# Fitting an antibody to a CHRD domain, swap by swap

How do you grip a surface where greasy side chains sit among asparagines and charges, and where glycines offer little but backbone? Covering hydrophobic groups usually helps, but a polar group that loses its water needs a new partner. That is the problem facing an antibody Fv at this site on a CHRD domain-containing protein from Bradyrhizobium.

Target sequence: MSRLQGTYVNDNIGAKLVISQANDSNGQITAASISYNGHNYPATGHYHFKNSTGPTTVAVLTGLDDSTGYVALSLTAENQEFKRLKSFGGLVNFNAETIGIGGAFIRQ

Starting antibody: VH: QVQLVQSGAEVKKPGASVKVSCKAFGYTFTTYLIHWVRQAPGQGLEWVGWINPNTGKTNYAQKFQGRVTMTRDTSISTAYMELSRLRSDDTAVYYCARLDPSSFPLDIWGQGTMVTVSS VL: DIQMTQSPSSVSASVGDRVTIACRASESIDDFLNWYQQRPGKAPQLLIYAEDILESGVPSRFSGSGSGTDFTLTINSLQPEDFATYYCQQSYISPLTFGGGTKLEIK

Predicted complex (target, then binder):
């Protein structure tokens, strides 16, 4: 079970990230969801990390769902504790608009 | 064109309640959180809480827990903040502001509503 | 909660001067730092977000710098309309918290 799995909250924008299944051996995120403003966007993705001290983890999640639309979220972490994940390039389809999202997703 | 317009000034006695409105124009009301921030005369800015206009979920600063209620009416694109059991140190200008979720500033502010609590 | 400390609390300056306002966070907030300008009797207005990005319509004489815990707002060549109070604010984690403000007064 990857330590990346967990619930991460960005309370300032009303968003949440749940990574339910991640595999460190192949860098796959096979089950995740991103919620924004009460809507849930199923997503999958891929990540890279170093098994050494200090270095960055990078992940990208994408999803498309007929009922909620699309989501994309880029994430970085400073270390393998995954206390927080930072997003600098997220977007969601909400209310027929593409809305940028981002910021810090804090591990619960 | 994008703006938040608040209700007018209120004068209240200690122990009363006040309800301030904040109407959104020029954007889809339910897309963004509405934050409430107050400013006592000559003082700095103090966060009161937010409401999610889409879900109705709220998050209040601990100082106001139990005295503040935030609601909204999506049919008229309006958010409300009600503060009960008023006391003189609740005298302040109350602002509503929209949060931009991509970079997290409060990017659009209402004009403010002066609430004066005096006996 | 993340505490935001601004300094100085006030500064007197003349038109044409360069002014620097400091903001310190009690813990790292990366670049999730915003600056607001509040003219007397008016609502705050967004000036700078994400530490150094100017809001649309903000003059280039304003700039932000810093990261982590130490941030600076710089105003080059002050204009009469710049005499106002400036607030920093972190948007890294809830609750949103503001600095105490820096009042910029005409000398």
């Amino acid at each position: 079970m990857s330590r990346l799995q967990g619930t991460y909250v960005n309370d300032n924008i009303g968003a949440k990230l749940v990574i339910s299944q991640a595999n460190d051996s192949n860098g796959q995120i096979t089950a995740a969801s991103i919620s924004y403003n009460g809507h849930n966007y199923p997503a999958t993705g891929h990540y890279h990390f170093k098994n050494s001290t200090g270095p960055t983890t990078v992940a990208v999640l994408t999803g498309l769902d007929d009922s909620t639309g699309y989501v994309a979220l880029s994430l970085t972490a400073e270390n393998q504790e995954f206390k927080r994940l930072k997003s600098f390039g997220g977007l969601v389809n909400f209310n027929a608009e593409t809305i940028g999202i981002g910021g810090a997703f804090i591990r619960q | 064109q994008v703006q938040l317009v608040q209700s007018g000034a209120e004068v209240k006695k200690p122990g009363a309640s006040v309800k301030v409105s904040c109407k959104a124009f020029g954007y889809t009301f339910t897309t963004y959180l509405i934050h409430w921030v107050r400013q006592a005369p000559g003082q700095g800015l103090e966060w009161v809480g937010w409401i999610n206009p889409n879900t109705g979920k709220t998050n209040y600063a601990q100082k106001f827990q139990g005295r503040v209620t935030m609601t909204r009416d999506t049919s008229i694109s309006t958010a409300y903040m009600e503060l009960s059991r008023l006391r003189s140190d609740d005298t302040a200008v109350y602002y509503c502001a929209r949060l931009d979720p991509s970079s997290f500033p409060l990017d659009i502010w209402g004009q403010g509503t002066m609430v004066t609590v005096s006996s | 909660d993340i505490q935001m400390t601004q300094s100085p609390s006030s500064v007197s300056a003349s038109v044409g001067d360069r002014v620097t306002i400091a903001c310190r966070a009690s813990e790292s907030i990366d670049d999730f730092l915003n600056w607001y300008q509040q003219r007397p009797g008016k609502a705050p207005q967004l000036l700078i977000y994400a530490e150094d990005i100017l809001e649309s319509g903000v003059p280039s004489r304003f700039s932000g710098s810093g990261s982590g815990t130490d941030f600076t707002l710089t105003i080059n060549s002050l204009q009469p309309e710049d005499f106002a109070t400036y607030y920093c604010q972190q948007s890294y984690i809830s609750p949103l918290t503001f600095g105490g403000g820096t009042k910029l007064e005409i000398k």

All structures and binding changes here are computed by a model, not measured. HC and LC mark the antibody's heavy and light chains, each numbered sequentially, and residues without a chain label belong to the target. Each mutant is built on the current lead, the best design so far.

## HC F104->Q

What happens when an aromatic ring in CDR-H3 becomes an amide?

Result: Computed binding goes up, and HC F104->Q becomes the current lead. The phenylalanine lies against target I13, G102 and G103. Glutamine still meets I13, but also hydrogen bonds to N10, N12 and the G102 backbone. Nearby, HC H35 and HC S102 gain bonds to the backbone of N12 and G102, respectively. This patch seems to reward polar partners that a ring cannot supply.

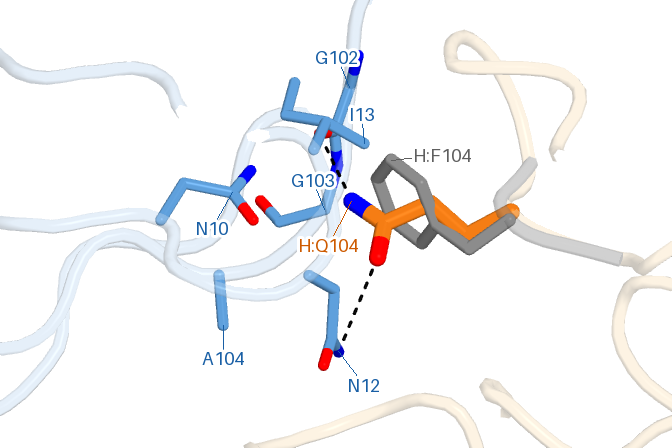
HC F104->Q beside target N10, N12, I13 and G102, with the old side chain gray, the new one orange and the target blue. Only one of the repeated predictions is pictured each time, with dashes for its possible hydrogen bonds; the discussion ignores those that don't recur across predictions.

## HC P101->E

How does glutamate compare with proline in the same loop?

Result: HC P101->E ranks far lower and is dropped. Proline nestles among target I13, Y36 and I101. Glutamate keeps the I13 contact and the backbone bond to G102, and hydrogen bonds to Y36, but loses I101. Placing a charge in this hydrophobic spot is probably costly, as may be losing proline's rigidity.

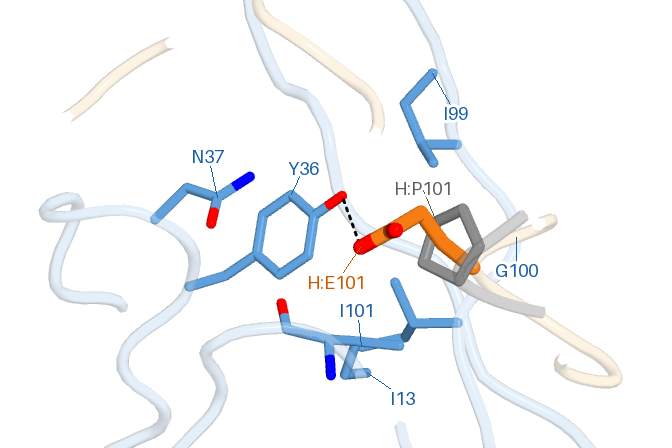
HC P101->E with target I13, Y36 and I101.

## HC N59->L

Does it matter whether this CDR-H2 position is polar?

Result: Computed binding holds steady with HC N59->L, so the lead stays. In this comparison both side chains only graze target D11, which may leave little to gain or lose.

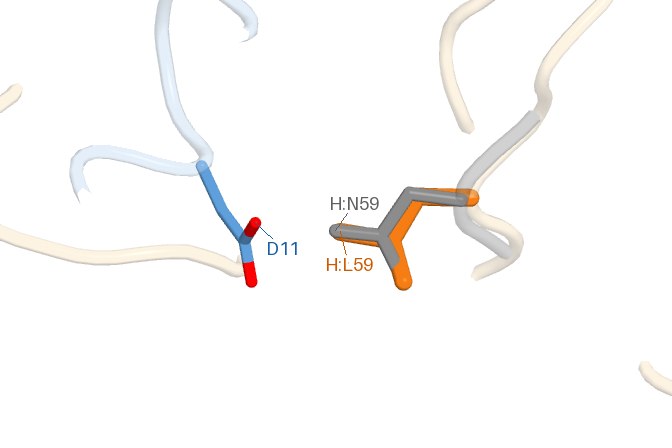
HC N59->L next to target D11.

## HC T55->L

What does a longer, greasier side chain do elsewhere in CDR-H2?

Result: HC T55->L ranks about level and is not kept. Leucine rests on target N37 and G38, which threonine hardly reaches. However, HC W50 loses contact with G14 and HC N52 stops leaning on N37, perhaps cancelling any benefit.

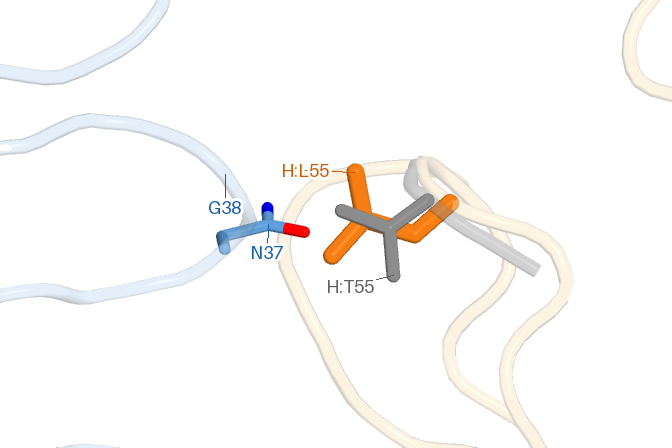
HC T55->L near target N37 and G38.

## LC Y92->L and LC S94->T

What comes of removing a ring and adding a methyl group in CDR-L3?

Result: Together, LC Y92->L and LC S94->T rank higher, and both enter the current lead. Tyrosine contacts target R84 and A104, while leucine stays on R84 and bonds to N12 through its backbone. Threonine preserves serine's D11 contact and backbone bond to N12, adding a hydrogen bond to D11 and a closer fit against N12. A better hold on this target loop may explain the gain, though neither swap can take sole credit.

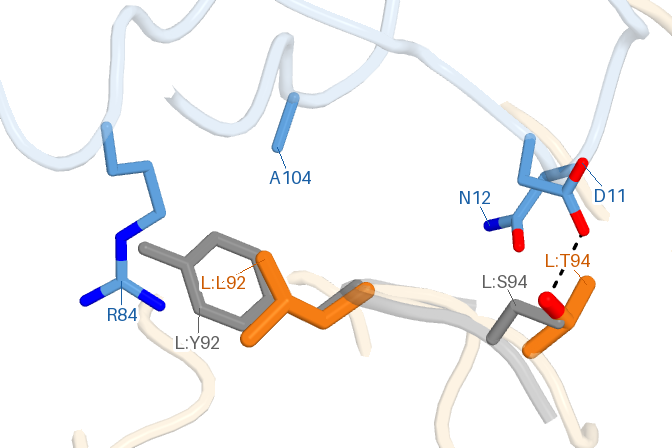
LC Y92->L and LC S94->T with target D11, N12, R84 and A104.

## HC L99->I

Does the position of a side chain's branch matter in CDR-H3?

Result: With HC L99->I, computed binding goes up, and the swap is carried forward. Leucine merely brushes target N12 and I13, whereas isoleucine sits against I13, and HC H35 settles onto N12. The two residues are isomers, so shape is the likely cause.

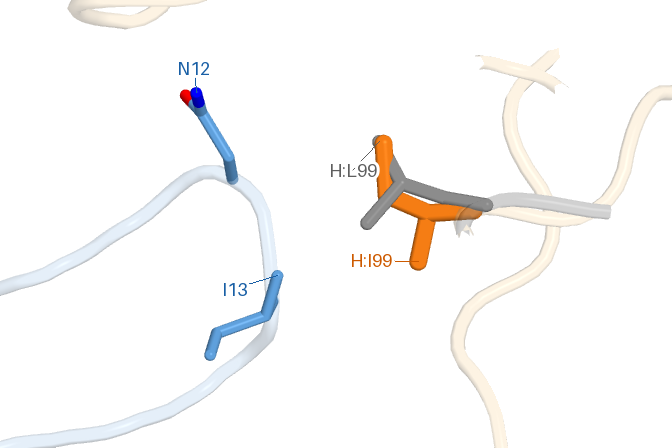
HC L99->I beside target N12 and I13.

## LC L92->V

What if the new CDR-L3 leucine is shortened?

Result: LC L92->V leaves the ranking about the same, and leucine stays. In the current lead it touches target R84 and A104, which valine only skims. A new salt bridge from LC E27 to R84 may compensate.

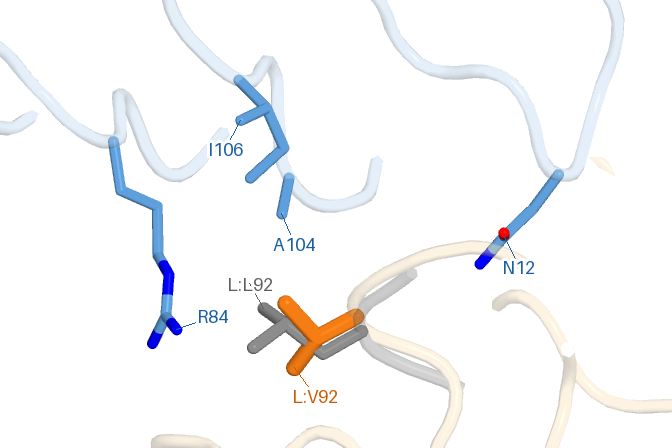
LC L92->V with target N12, R84, A104 and I106.

## HC L33->F and LC I93->T

How does a larger residue in CDR-H1 combine with a smaller one in CDR-L3?

Result: Computed binding is essentially unchanged by HC L33->F with LC I93->T, and neither is kept. Phenylalanine extends leucine's contact with target I13 to N12, G14 and N37. Threonine gives up isoleucine's hydrophobic contact with I106. The effects could offset each other, or both could be small.

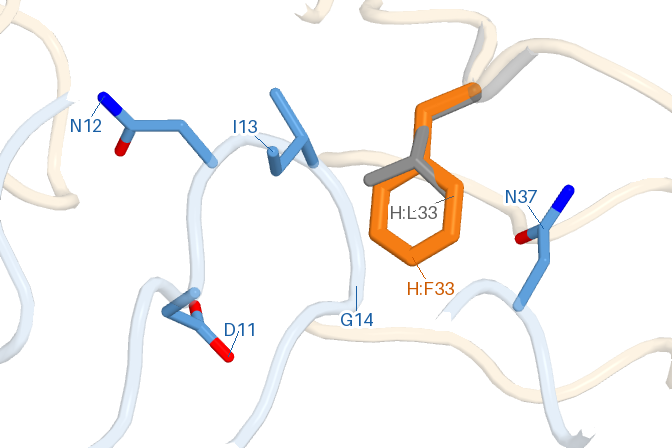
HC L33->F among target N12, I13, G14 and N37.

## HC T31->N and LC I93->T

And if the same light-chain swap comes with an amide in CDR-H1?

Result: HC T31->N plus LC I93->T roughly ties with the lead, which stands. Like threonine, asparagine lies against target F94 and I99 and bonds to Y36 and N95. It gains a hydrogen bond to E97 but loses the backbone bond to N37, and the light chain again lets go of I106. This looks like an even trade.

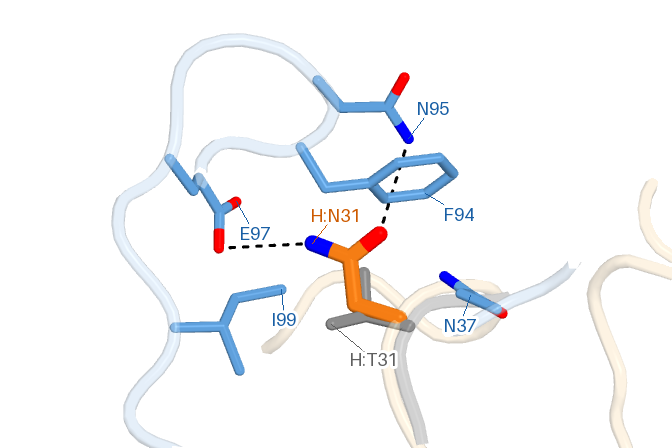
HC T31->N with target N37, F94, N95, E97 and I99.

## HC L33->D and HC I99->L

What happens when an acid enters CDR-H1 and leucine returns to CDR-H3?

Result: Computed binding goes down with HC L33->D and HC I99->L, so both are discarded. In the lead, both positions press on target I13, and in the mutant both scarcely reach it. HC T30 and HC T31 also lose hydrogen bonds. Undoing the earlier isoleucine gain probably contributes. A charge beside I13 may hurt too, but its share cannot be separated.

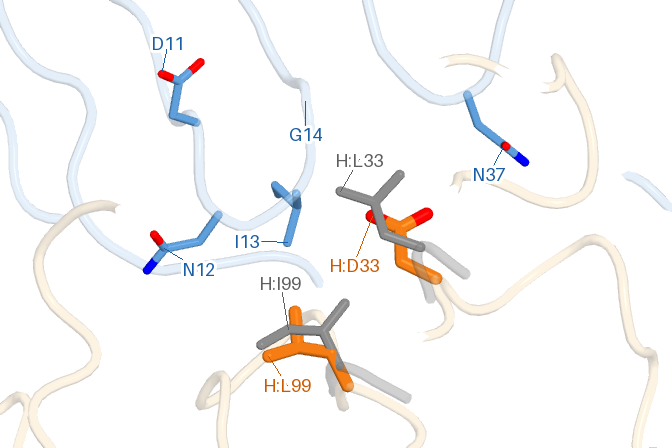
HC L33->D and HC I99->L around target N12 and I13.

## LC T94->S

What does restoring this serine do on its own?

Result: LC T94->S ranks on a par with the lead, and threonine remains. Serine hydrogen bonds to target N12 but lacks threonine's contacts with D11. Those contacts thus appear dispensable here, a reason not to credit the earlier paired gain to threonine alone.

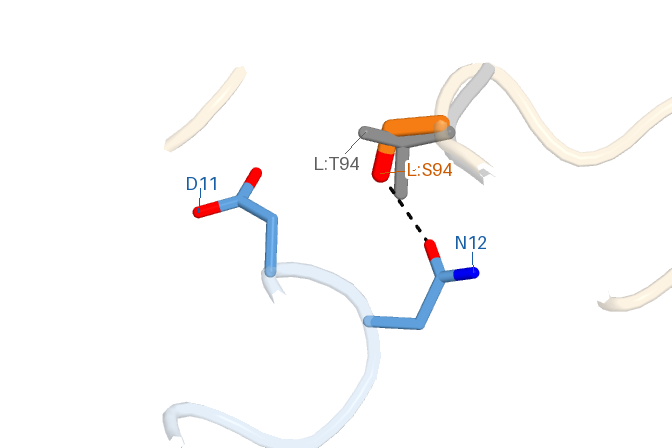
LC T94->S beside target D11 and N12.

## HC L33->H

How does a polar ring fare in place of the CDR-H1 leucine?

Result: HC L33->H makes no real difference to computed binding and is set aside. Histidine retains the contact with target I13, reaches G14 and hydrogen bonds to the N12 backbone. The contacts do not explain why these additions bring no gain.

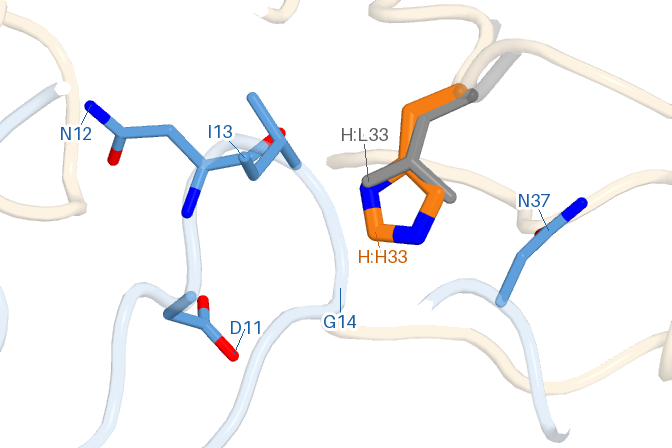
HC L33->H with target N12, I13 and G14.

## HC S102->N and LC L92->I

What follows from a modest change in each CDR3?

Result: The ranking stays about where it is with HC S102->N and LC L92->I, so the lead is unchanged. Asparagine keeps serine's backbone pairing with target G100 and adds pairing with G102. Isoleucine covers R84 and A104 just as leucine does. Both seem to fill much the same roles as before.

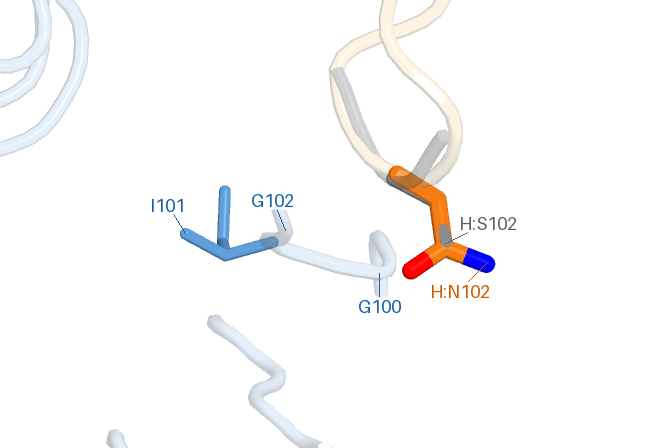
HC S102->N along target G100, I101 and G102.

## LC T94->Q

What does a longer polar side chain do at this CDR-L3 position?

Result: LC T94->Q ranks lower and is not adopted. Glutamine still hydrogen bonds to target N12 and reaches the D11 backbone, but threonine's backbone bond to N12 disappears. HC W50 and HC N59 also lose bonds to the D11 side chain. Since the smaller serine is tolerated, glutamine's length may be disturbing its neighbors.

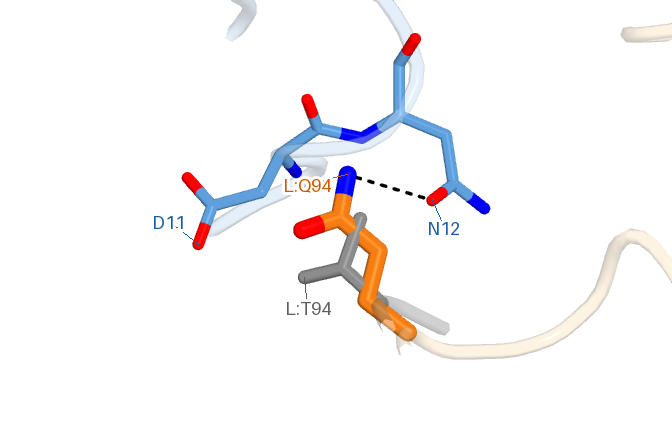
LC T94->Q next to target D11 and N12.

## HC S102->R

How does CDR-H3 respond to a long, positive side chain?

Result: Computed binding stays flat with HC S102->R, and serine is retained. Both residues lie against target G100 and pair with it backbone to backbone. That bond needs no particular side chain, which likely explains the tolerance here.

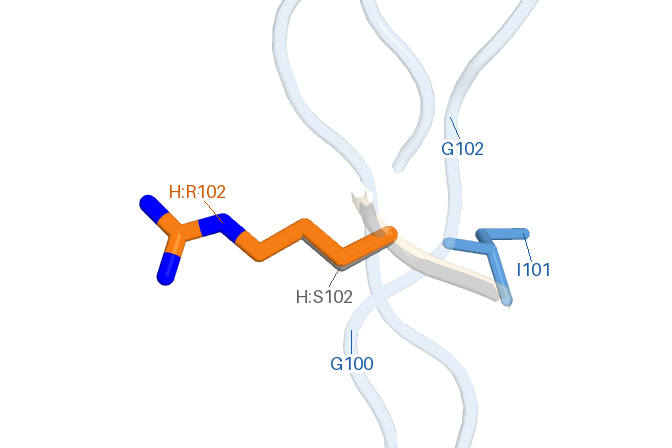
HC S102->R along target G100, I101 and G102.

## LC D31->E

Does the length of an acid in CDR-L1 matter?

Result: LC D31->E ranks about the same and is left out. Either acid forms a salt bridge with target K86, whose flexible side chain can presumably accommodate both.

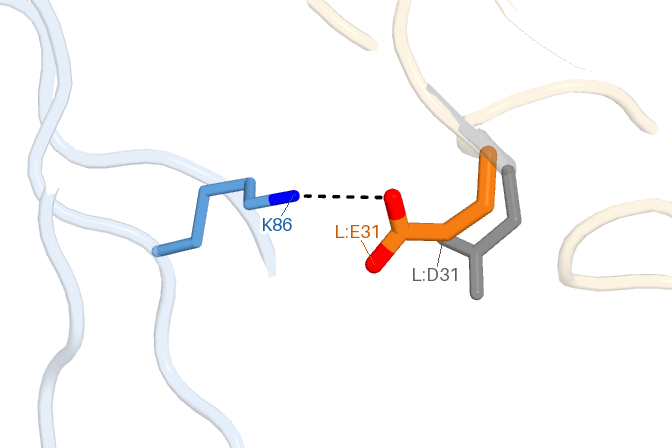
LC D31->E with target K86.

## HC T28->K

What does a lysine do early in CDR-H1?

Result: With HC T28->K, computed binding is much as before, and the lead holds. Threonine rests against target N95. Lysine does too, while bonding to its backbone and touching E97. Restraining such a flexible side chain may cost what these contacts return.

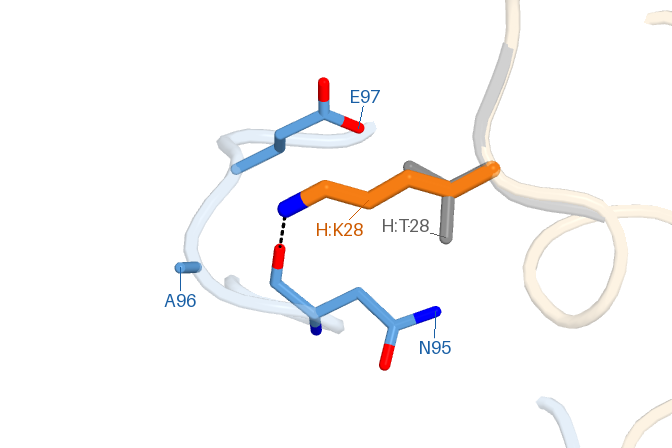
HC T28->K near target N95, A96 and E97.

## The final design: HC L99->I, HC F104->Q, LC Y92->L and LC S94->T

The best design carries these four swaps. It ranks far higher than the starting antibody, and its interface is predicted with confidence.

Final sequence: VH: QVQLVQSGAEVKKPGASVKVSCKAFGYTFTTYLIHWVRQAPGQGLEWVGWINPNTGKTNYAQKFQGRVTMTRDTSISTAYMELSRLRSDDTAVYYCARIDPSSQPLDIWGQGTMVTVSS VL: DIQMTQSPSSVSASVGDRVTIACRASESIDDFLNWYQQRPGKAPQLLIYAEDILESGVPSRFSGSGSGTDFTLTINSLQPEDFATYYCQQSLITPLTFGGGTKLEIK

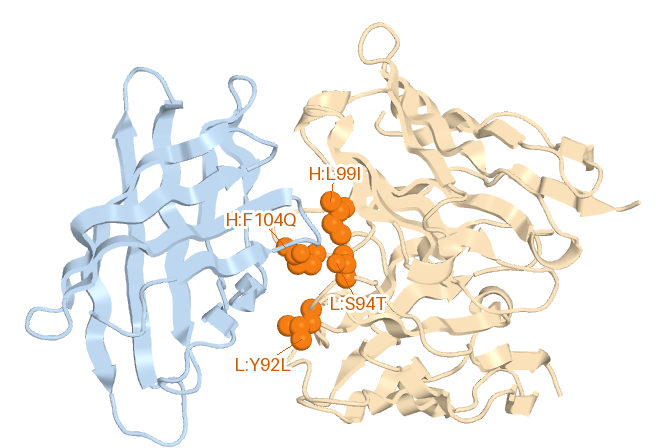
The final complex, with the target pale blue, the antibody pale orange and the side chains that differ from the start as orange spheres.

## What this target wants

The predictions favor a CDR-H3 that combines hydrophobic fit with polar pairing. HC I99 and HC P101 cover target I13, helped by HC L33 from CDR-H1, while HC Q104 offers an amide to the G102 backbone. HC 102 pairs through its own backbone and accepts quite different side chains.

Around this center, the favored designs have an aliphatic residue at LC 92 beside target R84, and a small hydroxyl residue at LC 94 by D11 and N12. HC T30 and HC T31 hydrogen bond to N37 and N95, and acids at LC 30 and LC 31 meet K86. Extra contacts from HC 28, HC 33 or HC 55 bring no predicted gain.

The predictions argue most strongly against glutamate in place of HC P101. They also disfavor a long side chain like glutamine at LC 94, and swaps at HC 33 and HC 99 that together loosen the hold on target I13.